The target is a putative DNA endonuclease, or possibly one domain of it. Its binding site consists of a helix near the N-terminus and a neighboring stretch of loop.

Target sequence: MRKLTRTQLRGWSISHLTNAQGGLCPLCGKPIDYSIPREAVVDHDHDTGEIRGVLHRSCNAAEGKVSNAAGRWGAKSTSYADIVPFLENLVQYLKSTGTGLMYPGHKSPEEAAEAKRVKRNKAAAVRRAAAKVRTMPRKET

Starting minibinder, 67 residues: MRLEDFPEELLDAIFAAIWYLQRKGDRRGARRKFYEYLRRHARRRFSGLDESFDQAVDLWEREFGRR

The predicted pose of the binder on its target:
């Protein structure tokens, strides 16, 4: 595996971004503006040293945070060999068909909106009833 | 010589200009971007800028340019 100098890496990254990545970050799918200082980051595999590609600075940081959390709390490992399978499972789990059952107390947007209307109407009715009692004659005894 | 031989501030402007050149194919436009970048970001003045631009673009194209 050929090791590049820092200047060669910068020169290579422009070629790679343009010719291999179509000008896009492979994580978010959006264009990288290489002329913005420190916007483009060359990512590498920390286990092997191999260059993976060119990312947005923010997308590179996001990958680090996701992998650290997945490793610390999920895979219980700092190795990509353990972290990547956990992340694959996480994505498949989130995309999977659910149980068809609703968690207790959960409301749809329509149900939440209806609950707010009912709550407002009830509060208004309570205020009207309270105002009416204040003006009514008191009972004897 | 080599791209590594240019001062780092000059290299910043060079790579911004090369990126423009790769997208637009416009070498005169890339030269304008090189000067614009230096005007905005450089902390000192440099001499021989047209020669430096031409040398740097030629060096980059030789090593990383598409065939």
């Amino acid at each position: 595996m050929r090791k590049l100098t820092r200047t060669q890496l910068r020169g290579w990254s422009i070629s790679h971004l343009t010719n291999a990545q179509g000008g896009l970050c492979p994580l978010c799918g959006k264009p990288i503006d290489y002329s913005i200082p420190r916007e483009a980051v060359v990512d590498h595999d920390h286990d092997t040293g191999e260059i993976r590609g060119v990312l947005h600075r923010s997308c590179n940081a996001a990958e680090g945070k996701v992998s650290n959390a997945a490793g610390r709390w999920g895979a219980k490992s700092t190795s990509y060999a353990d972290i990547v399978p956990f992340l694959e499972n996480l994505v498949q789990y989130l995309k999977s068909t659910g149980t068809g059952l609703m968690y207790p107390g959960h409301k749809s947007p329509e149900e939440a909106a209806e609950a707010k209307r009912v709550k407002r109407n009830k509060a208004a009715a309570v205020r009207r009833a309270a105002a009416k009692v204040r003006t009514m004659p008191r009972k004897e005894t | 010589m080599r791209l590594e031989d240019f001062p780092e501030e000059l290299l910043d402007a060079i790579f911004a200009a090369i990126w423009y050149l790769q997208r637009k194919g416009d070498r005169r436009g890339a030269r304008r971007k090189f000067y614009e970048y230096l005007r905005r970001h450089a902390r000192r003045r440099f001499s021989g800028l047209d020669e430096s631009f031409d040398q740097a673009v030629d060096l980059w194209e030789r090593e990383f340019g598409r065939r």

The binder's first and third helices lie against the target helix around G11 and I14, while binder W19 reaches the target loop at D33, Y34 and S35. All structures and effects on binding described here come from calculation, not experiment. Each variant is built on, and compared with, the best binder so far, called the template.

The first variant carries the mutations D12S and Q22M, both in helix 1. In the template, D12 forms a salt bridge with target R10, and Q22 grazes target I14 and T18. The pair is predicted to impair binding. The variant cannot be placed reliably on the target, so the effects of removing a charge and replacing a polar amide remain unresolved.

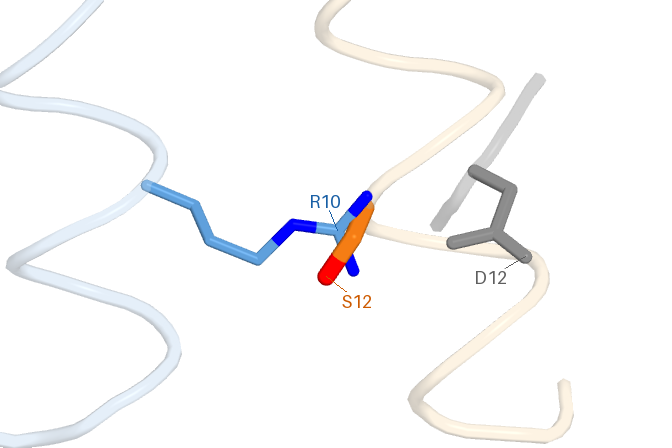
D12S beside target R10, overlaid on the template's pose, with the old side chain gray, the new one orange and the target blue. In every panel, a dashed line is a polar contact in that particular model; the description keeps to bonds found in a majority of the models.

F15L is next combined with Q22M. The ring of F15, in helix 1, rests against target T7, R10, G11 and I14, whereas Q22 is peripheral. The calculation disfavors this variant and finds no dependable binding position. Because target G11 has no side chain, it may leave a hollow that a broad ring covers better than leucine, although Q22M could also contribute.

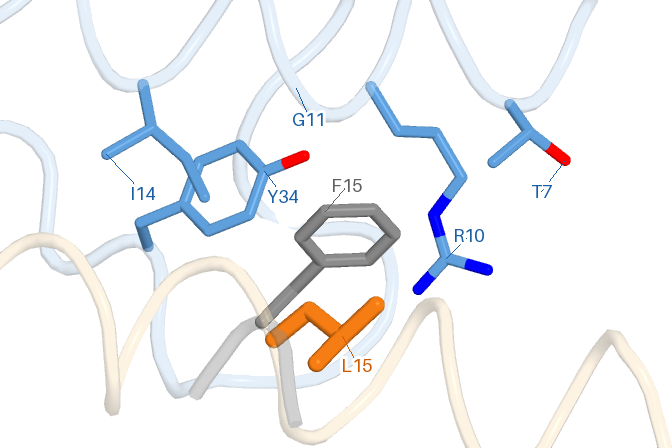
F15L overlaid on the template's pose, with target T7, R10, G11, I14 and Y34.

Another variant pairs F15L with I18A. F15 and I18 lie about a helical turn apart, and both touch target I14. A weaker binder is expected. Its placement is uncertain, but shrinking both side chains plausibly leaves this hydrophobic patch less well covered.

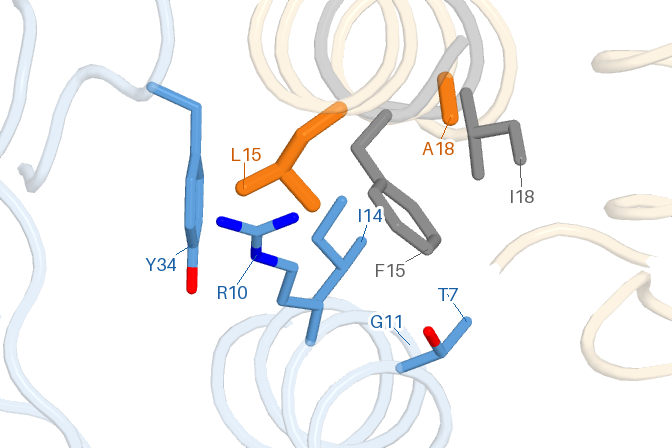
F15L and I18A with target T7, R10, G11, I14 and Y34.

E4D and Y37K alter opposite ends of the interface. E4, in the binder's opening loop, hydrogen-bonds to target T5 and touches T7, while Y37 in helix 2 brushes target S35 and P37. Together the mutations are predicted to be damaging. Aspartate shortens the reach of the acid and lysine replaces a ring with a charge, but without a trustworthy complex neither can be singled out.

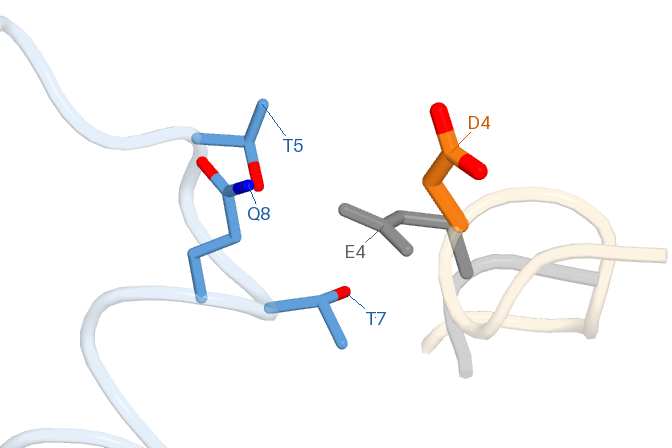
E4D overlaid on the template's pose near target T5, T7 and Q8.

L3Q changes a loop residue that skims target T7, and its companion D12Q neutralizes the partner of target R10. Binding is predicted to suffer. The new contacts cannot be defined, leaving the cause open.

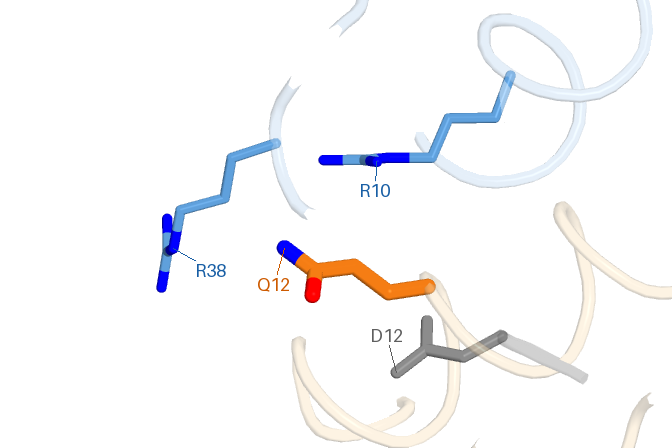
D12Q with target R10 and R38.

D12Q is then tested with E63Q. D12 pairs with target R10, and E63, in helix 3, forms a salt bridge with target R2 and a hydrogen bond with target Q8. This combination is disfavored by the calculation, and no clear binding mode emerges. Turning both acids into amides may reduce attraction to this arginine-bearing surface.

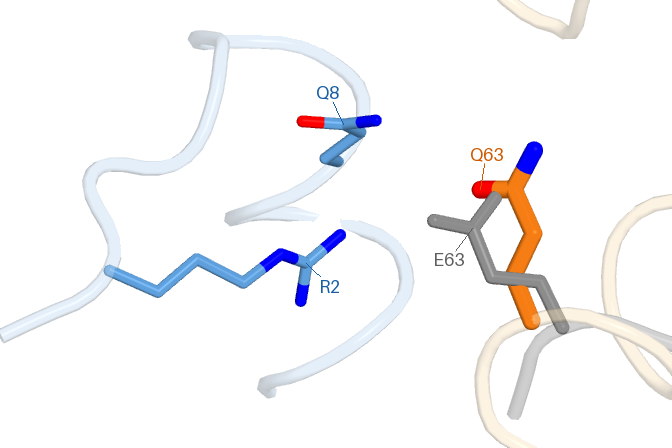
E63Q with target R2 and Q8.

The next variant joins D12S to K24H. D12 is salt-bridged to target R10, whereas K24, late in helix 1, has no lasting contact with the target. The pair is predicted to improve binding greatly, and the variant becomes the template. S12 hydrogen-bonds to target R10, and binder E8 takes over the salt bridge. Farther away, binder W19 gains a hydrogen bond to the backbone of target I32, and binder Y37 settles against target S35. A small hydroxyl group may let the arginine engage both binder residues while the helix seats more closely. Yet D12S is disfavored alongside Q22M, so the accompanying mutation matters, and serine cannot take sole credit.

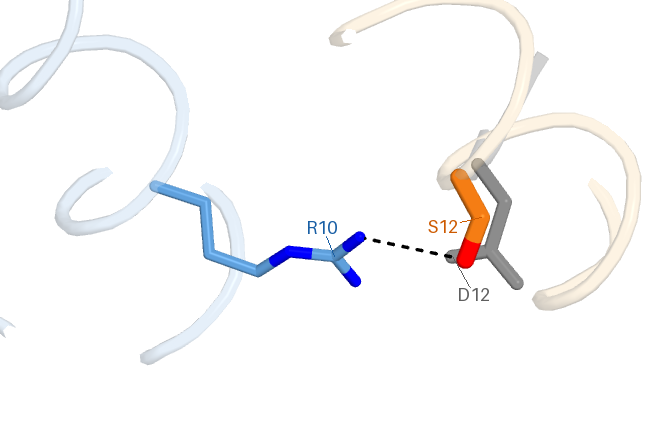
D12S with target R10.

On this template, L3N and E4L remodel the opening loop, where L3 lightly touches target T7 and E4 contacts target T5 and T7. The variant is expected to be a much weaker binder. Its position is unresolved, though leucine at position 4 cannot supply a side-chain hydrogen bond, and reversing the loop's polar and nonpolar pattern may suit these threonines poorly.

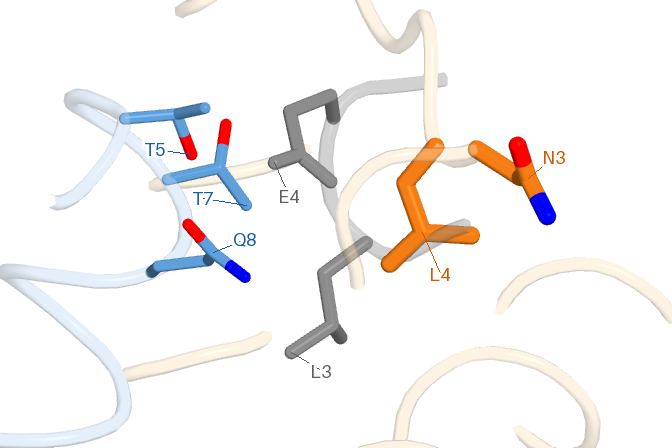
L3N and E4L with target T5, T7 and Q8.

F15L is now paired with Y35K. F15 covers target T7, R10, G11 and I14, while Y35 in helix 2 makes no persistent target contact. The calculation strongly disfavors the pair. L15 still reaches target R10 and I14 but no longer T7 or G11, and binder Q22 loses contact with target I14. The smaller footprint suggests that leucine underfills the site, although Y35K might separately disturb the binder's fold.

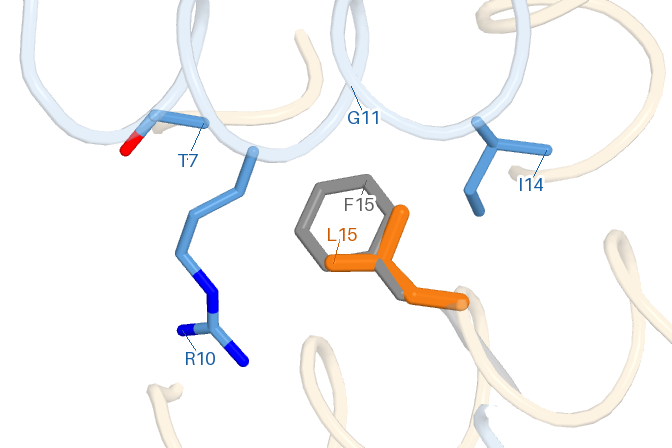
F15L with target T7, R10, G11 and I14.

A related variant combines F15L, at that same patch, with K33A, at a helix 2 position that does not consistently meet the target. It is predicted to be severely damaging, and no reliable complex is obtained. The recurrence of losses with different partners points toward F15L as a cause, without isolating it.

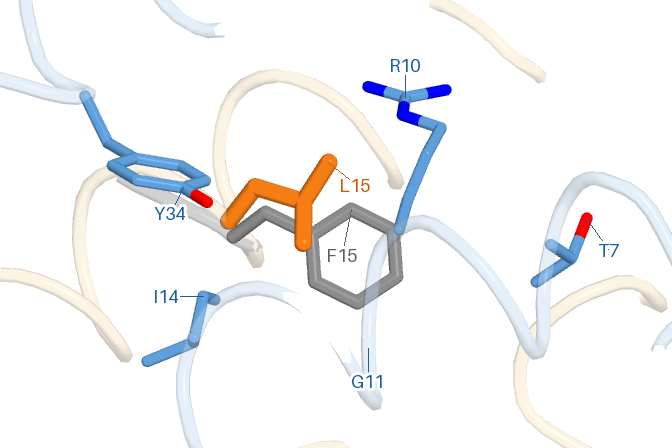
F15L superimposed on the template's pose beside target T7, R10, G11, I14 and Y34.

L11M and Y37K follow. L11 in helix 1 leans on target T7, and Y37 now lies against target S35 and P37. These mutations are predicted to impair binding sharply. The new geometry is uncertain, but aromatic rings often stack well on proline, and lysine may be a poor substitute. A more flexible side chain at position 11 could add to the cost.

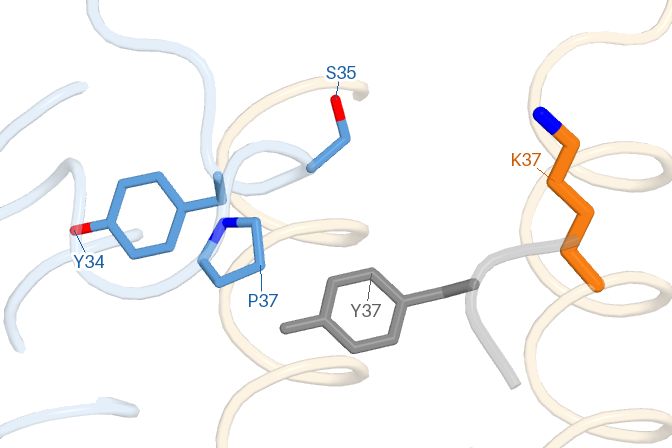
Y37K overlaid on the template's pose with target Y34, S35 and P37.

In helix 3, V57I accompanies W60Y. V57 has no regular target partner, whereas W60 hydrogen-bonds to the backbone of target G11 and covers target G11, I14 and S15. A weaker binder is expected. Y60 hydrogen-bonds to the target backbone at G11 and S15, but its packing is confined to G11. Binder W19 and Q22 also lose target I14, and binder E4 loses its bond to target T5. New contacts form, from binder W19 and K33 to target S35 and from binder Q22 to target T18, but they apparently do not make up for poorer burial of the target's isoleucine.

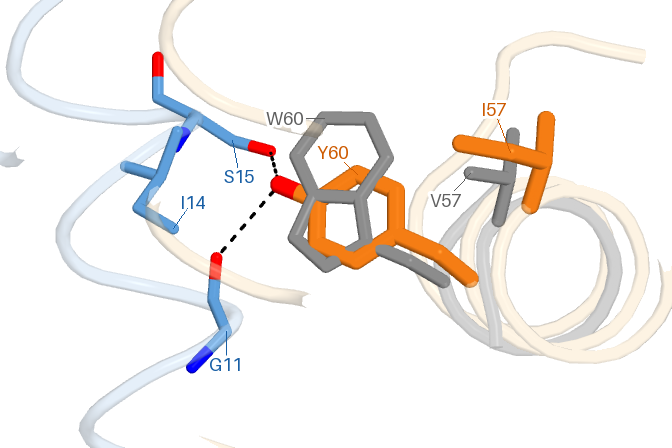
W60Y and V57I with target G11, I14 and S15.

L11D and R66N change a leucine touching target T7 and an arginine in the binder's tail touching target N19. The pair is heavily disfavored by the calculation. No dependable structure shows why, although placing a carboxylate where a hydrophobic side chain is packed is often costly.

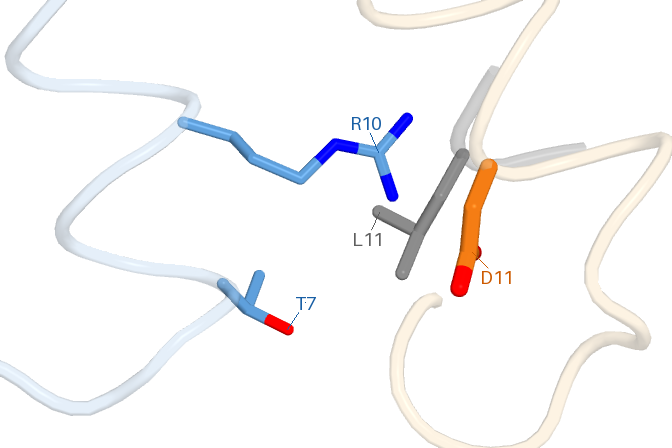
L11D overlaid on the template's pose near target T7 and R10.

S12N is tested with R66P. S12 hydrogen-bonds to target R10, and R66 rests against target N19. Predicted binding falls steeply. N12 keeps the hydrogen bond, but P66 only grazes target N19. Binder W19 shifts toward target L17 and S35, losing target I14 and its bond to the I32 backbone, and binder Y37 leaves target S35. Keeping the bond to the arginine is thus not sufficient. Either the larger amide or the constrained proline may alter how the binder sits.

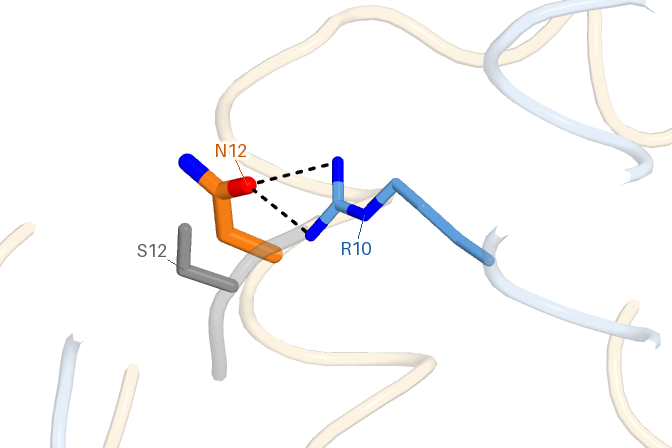
S12N with target R10.

E4D and W60Y are now combined. E4 engages target T5 and T7, while W60 spans target G11, I14 and S15. The mutations are predicted to be highly damaging. D4 preserves the contacts of glutamate, whereas Y60 touches target G11 and bonds to the S15 backbone, giving up I14 and the hydrogen bond to G11. Binder W19 and Q22 again lose target I14, and W19 moves toward target L17 and S35 at the expense of its bond to I32. Both tyrosine variants uncover the same isoleucine, suggesting that the larger tryptophan ring fits better.

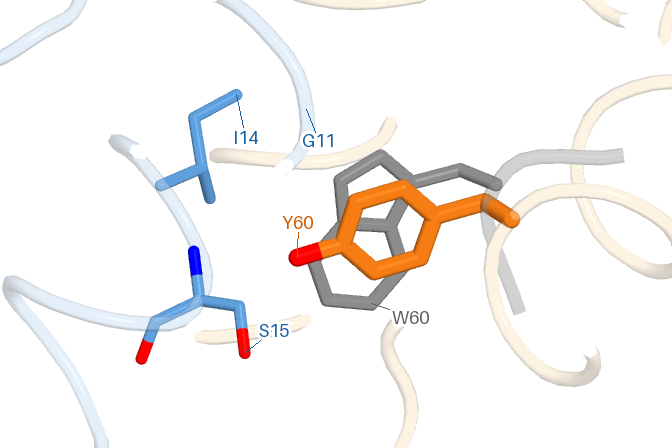
W60Y with target G11, I14 and S15.

R23Q and H41L affect residues facing the target loop: R23 in helix 1 just reaches target P31, and H41 in helix 2 lies against target P37. A far weaker binder is expected, with no well-defined placement. The flat histidine ring may suit proline better than branched leucine does, but the loss of arginine could matter too.

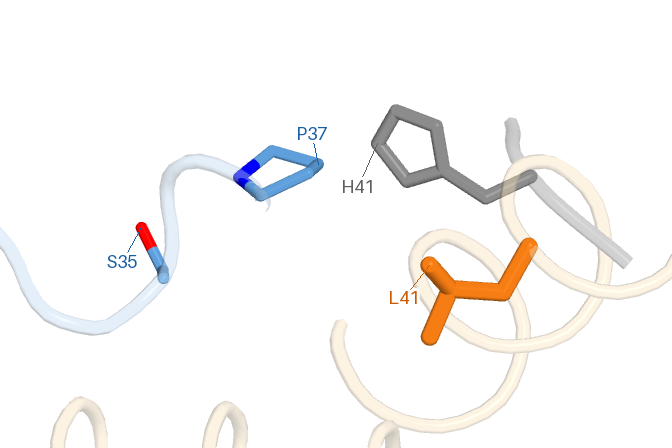
H41L with target S35 and P37.

A56G and V57I change adjacent helix 3 residues, neither in sustained contact with the target. The pair is predicted to be advantageous, and this variant becomes the template. The new residues also lack stable target contacts. Binder K33 gains target S35, while binder E4 loses its bond to target T5, and binder L11 and W19 lose target T7 and I14, respectively. These contacts do not explain the gain. Repacking within the binder may adjust its helices, even though glycine usually destabilizes a helix.

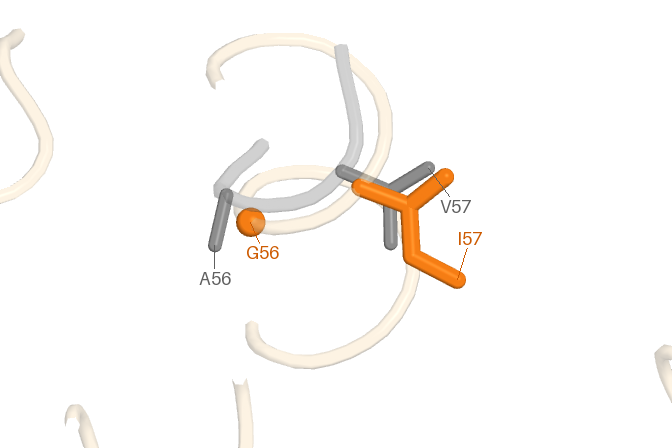
A56G and V57I, with no target residue near enough to be drawn.

F15L and I18A are applied to this template, in which F15 touches target R10, G11 and I14, and I18 also meets target I14. The calculation strongly disfavors the variant. The modelled binder changes position, with L15 against target A130 and A18 skimming target V133. Binder W19 loses its bond to target I32, and binder K33 leaves target S35. The move suggests that the larger hydrophobic pair helps hold the binder at its site.

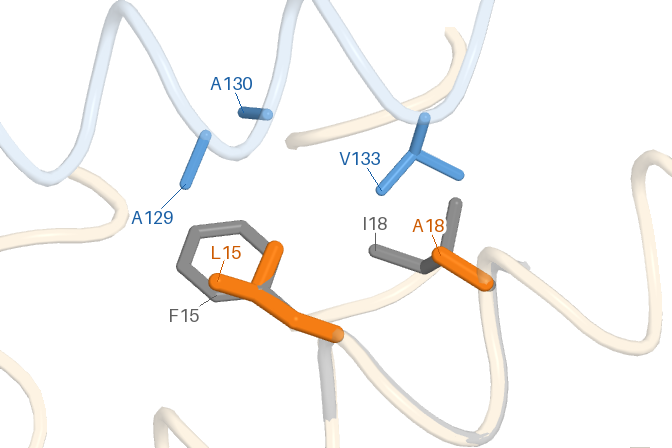
F15L and I18A with target A129, A130 and V133, the template overlaid on the variant's pose.

The best design overall carries D12S, K24H, A56G and V57I. It is predicted to bind far better than the starting design, and its interface is modelled with confidence.

Final sequence: MRLEDFPEELLSAIFAAIWYLQRHGDRRGARRKFYEYLRRHARRRFSGLDESFDQGIDLWEREFGRR

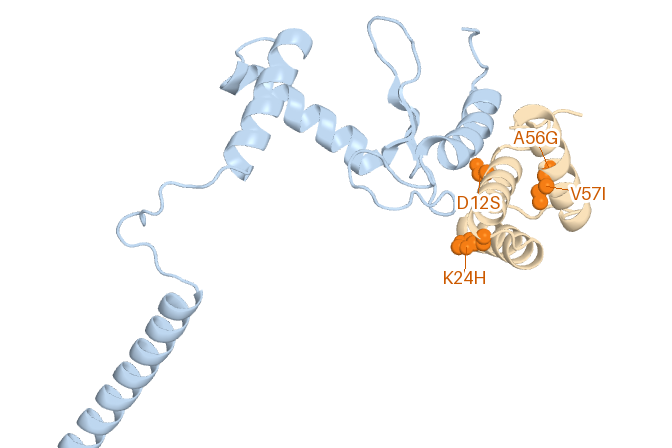
The final complex, with the target pale blue, the binder pale orange and side chains that differ from the start as orange spheres.

Against this target, the predictions favor large hydrophobic side chains over the helical patch at G11 and I14. Binder F15, I18, W60 and F64 provide that cover, with W60 also hydrogen-bonding to the target backbone. Along the target loop, ring-bearing side chains appear suitable: binder W19 bonds to the backbone of target I32, and binder Y37 and H41 lie against target P37. At the polar edge, the favored design meets target R10 with an acid at binder position 8 and a small hydroxyl at position 12, while binder E63 hydrogen-bonds to target Q8.

The predictions disfavor variants that shrink binder F15, I18 or W60, put a charge at position 11 or 37, or remove the ring at position 41, as well as those that alter the opening loop or R66. Residues outside the interface, such as binder 56 and 57, can also shift the computed outcome. Since every variant changes two residues, these preferences are inferences from combinations, best supported where a pattern recurs, as it does for keeping phenylalanine at position 15.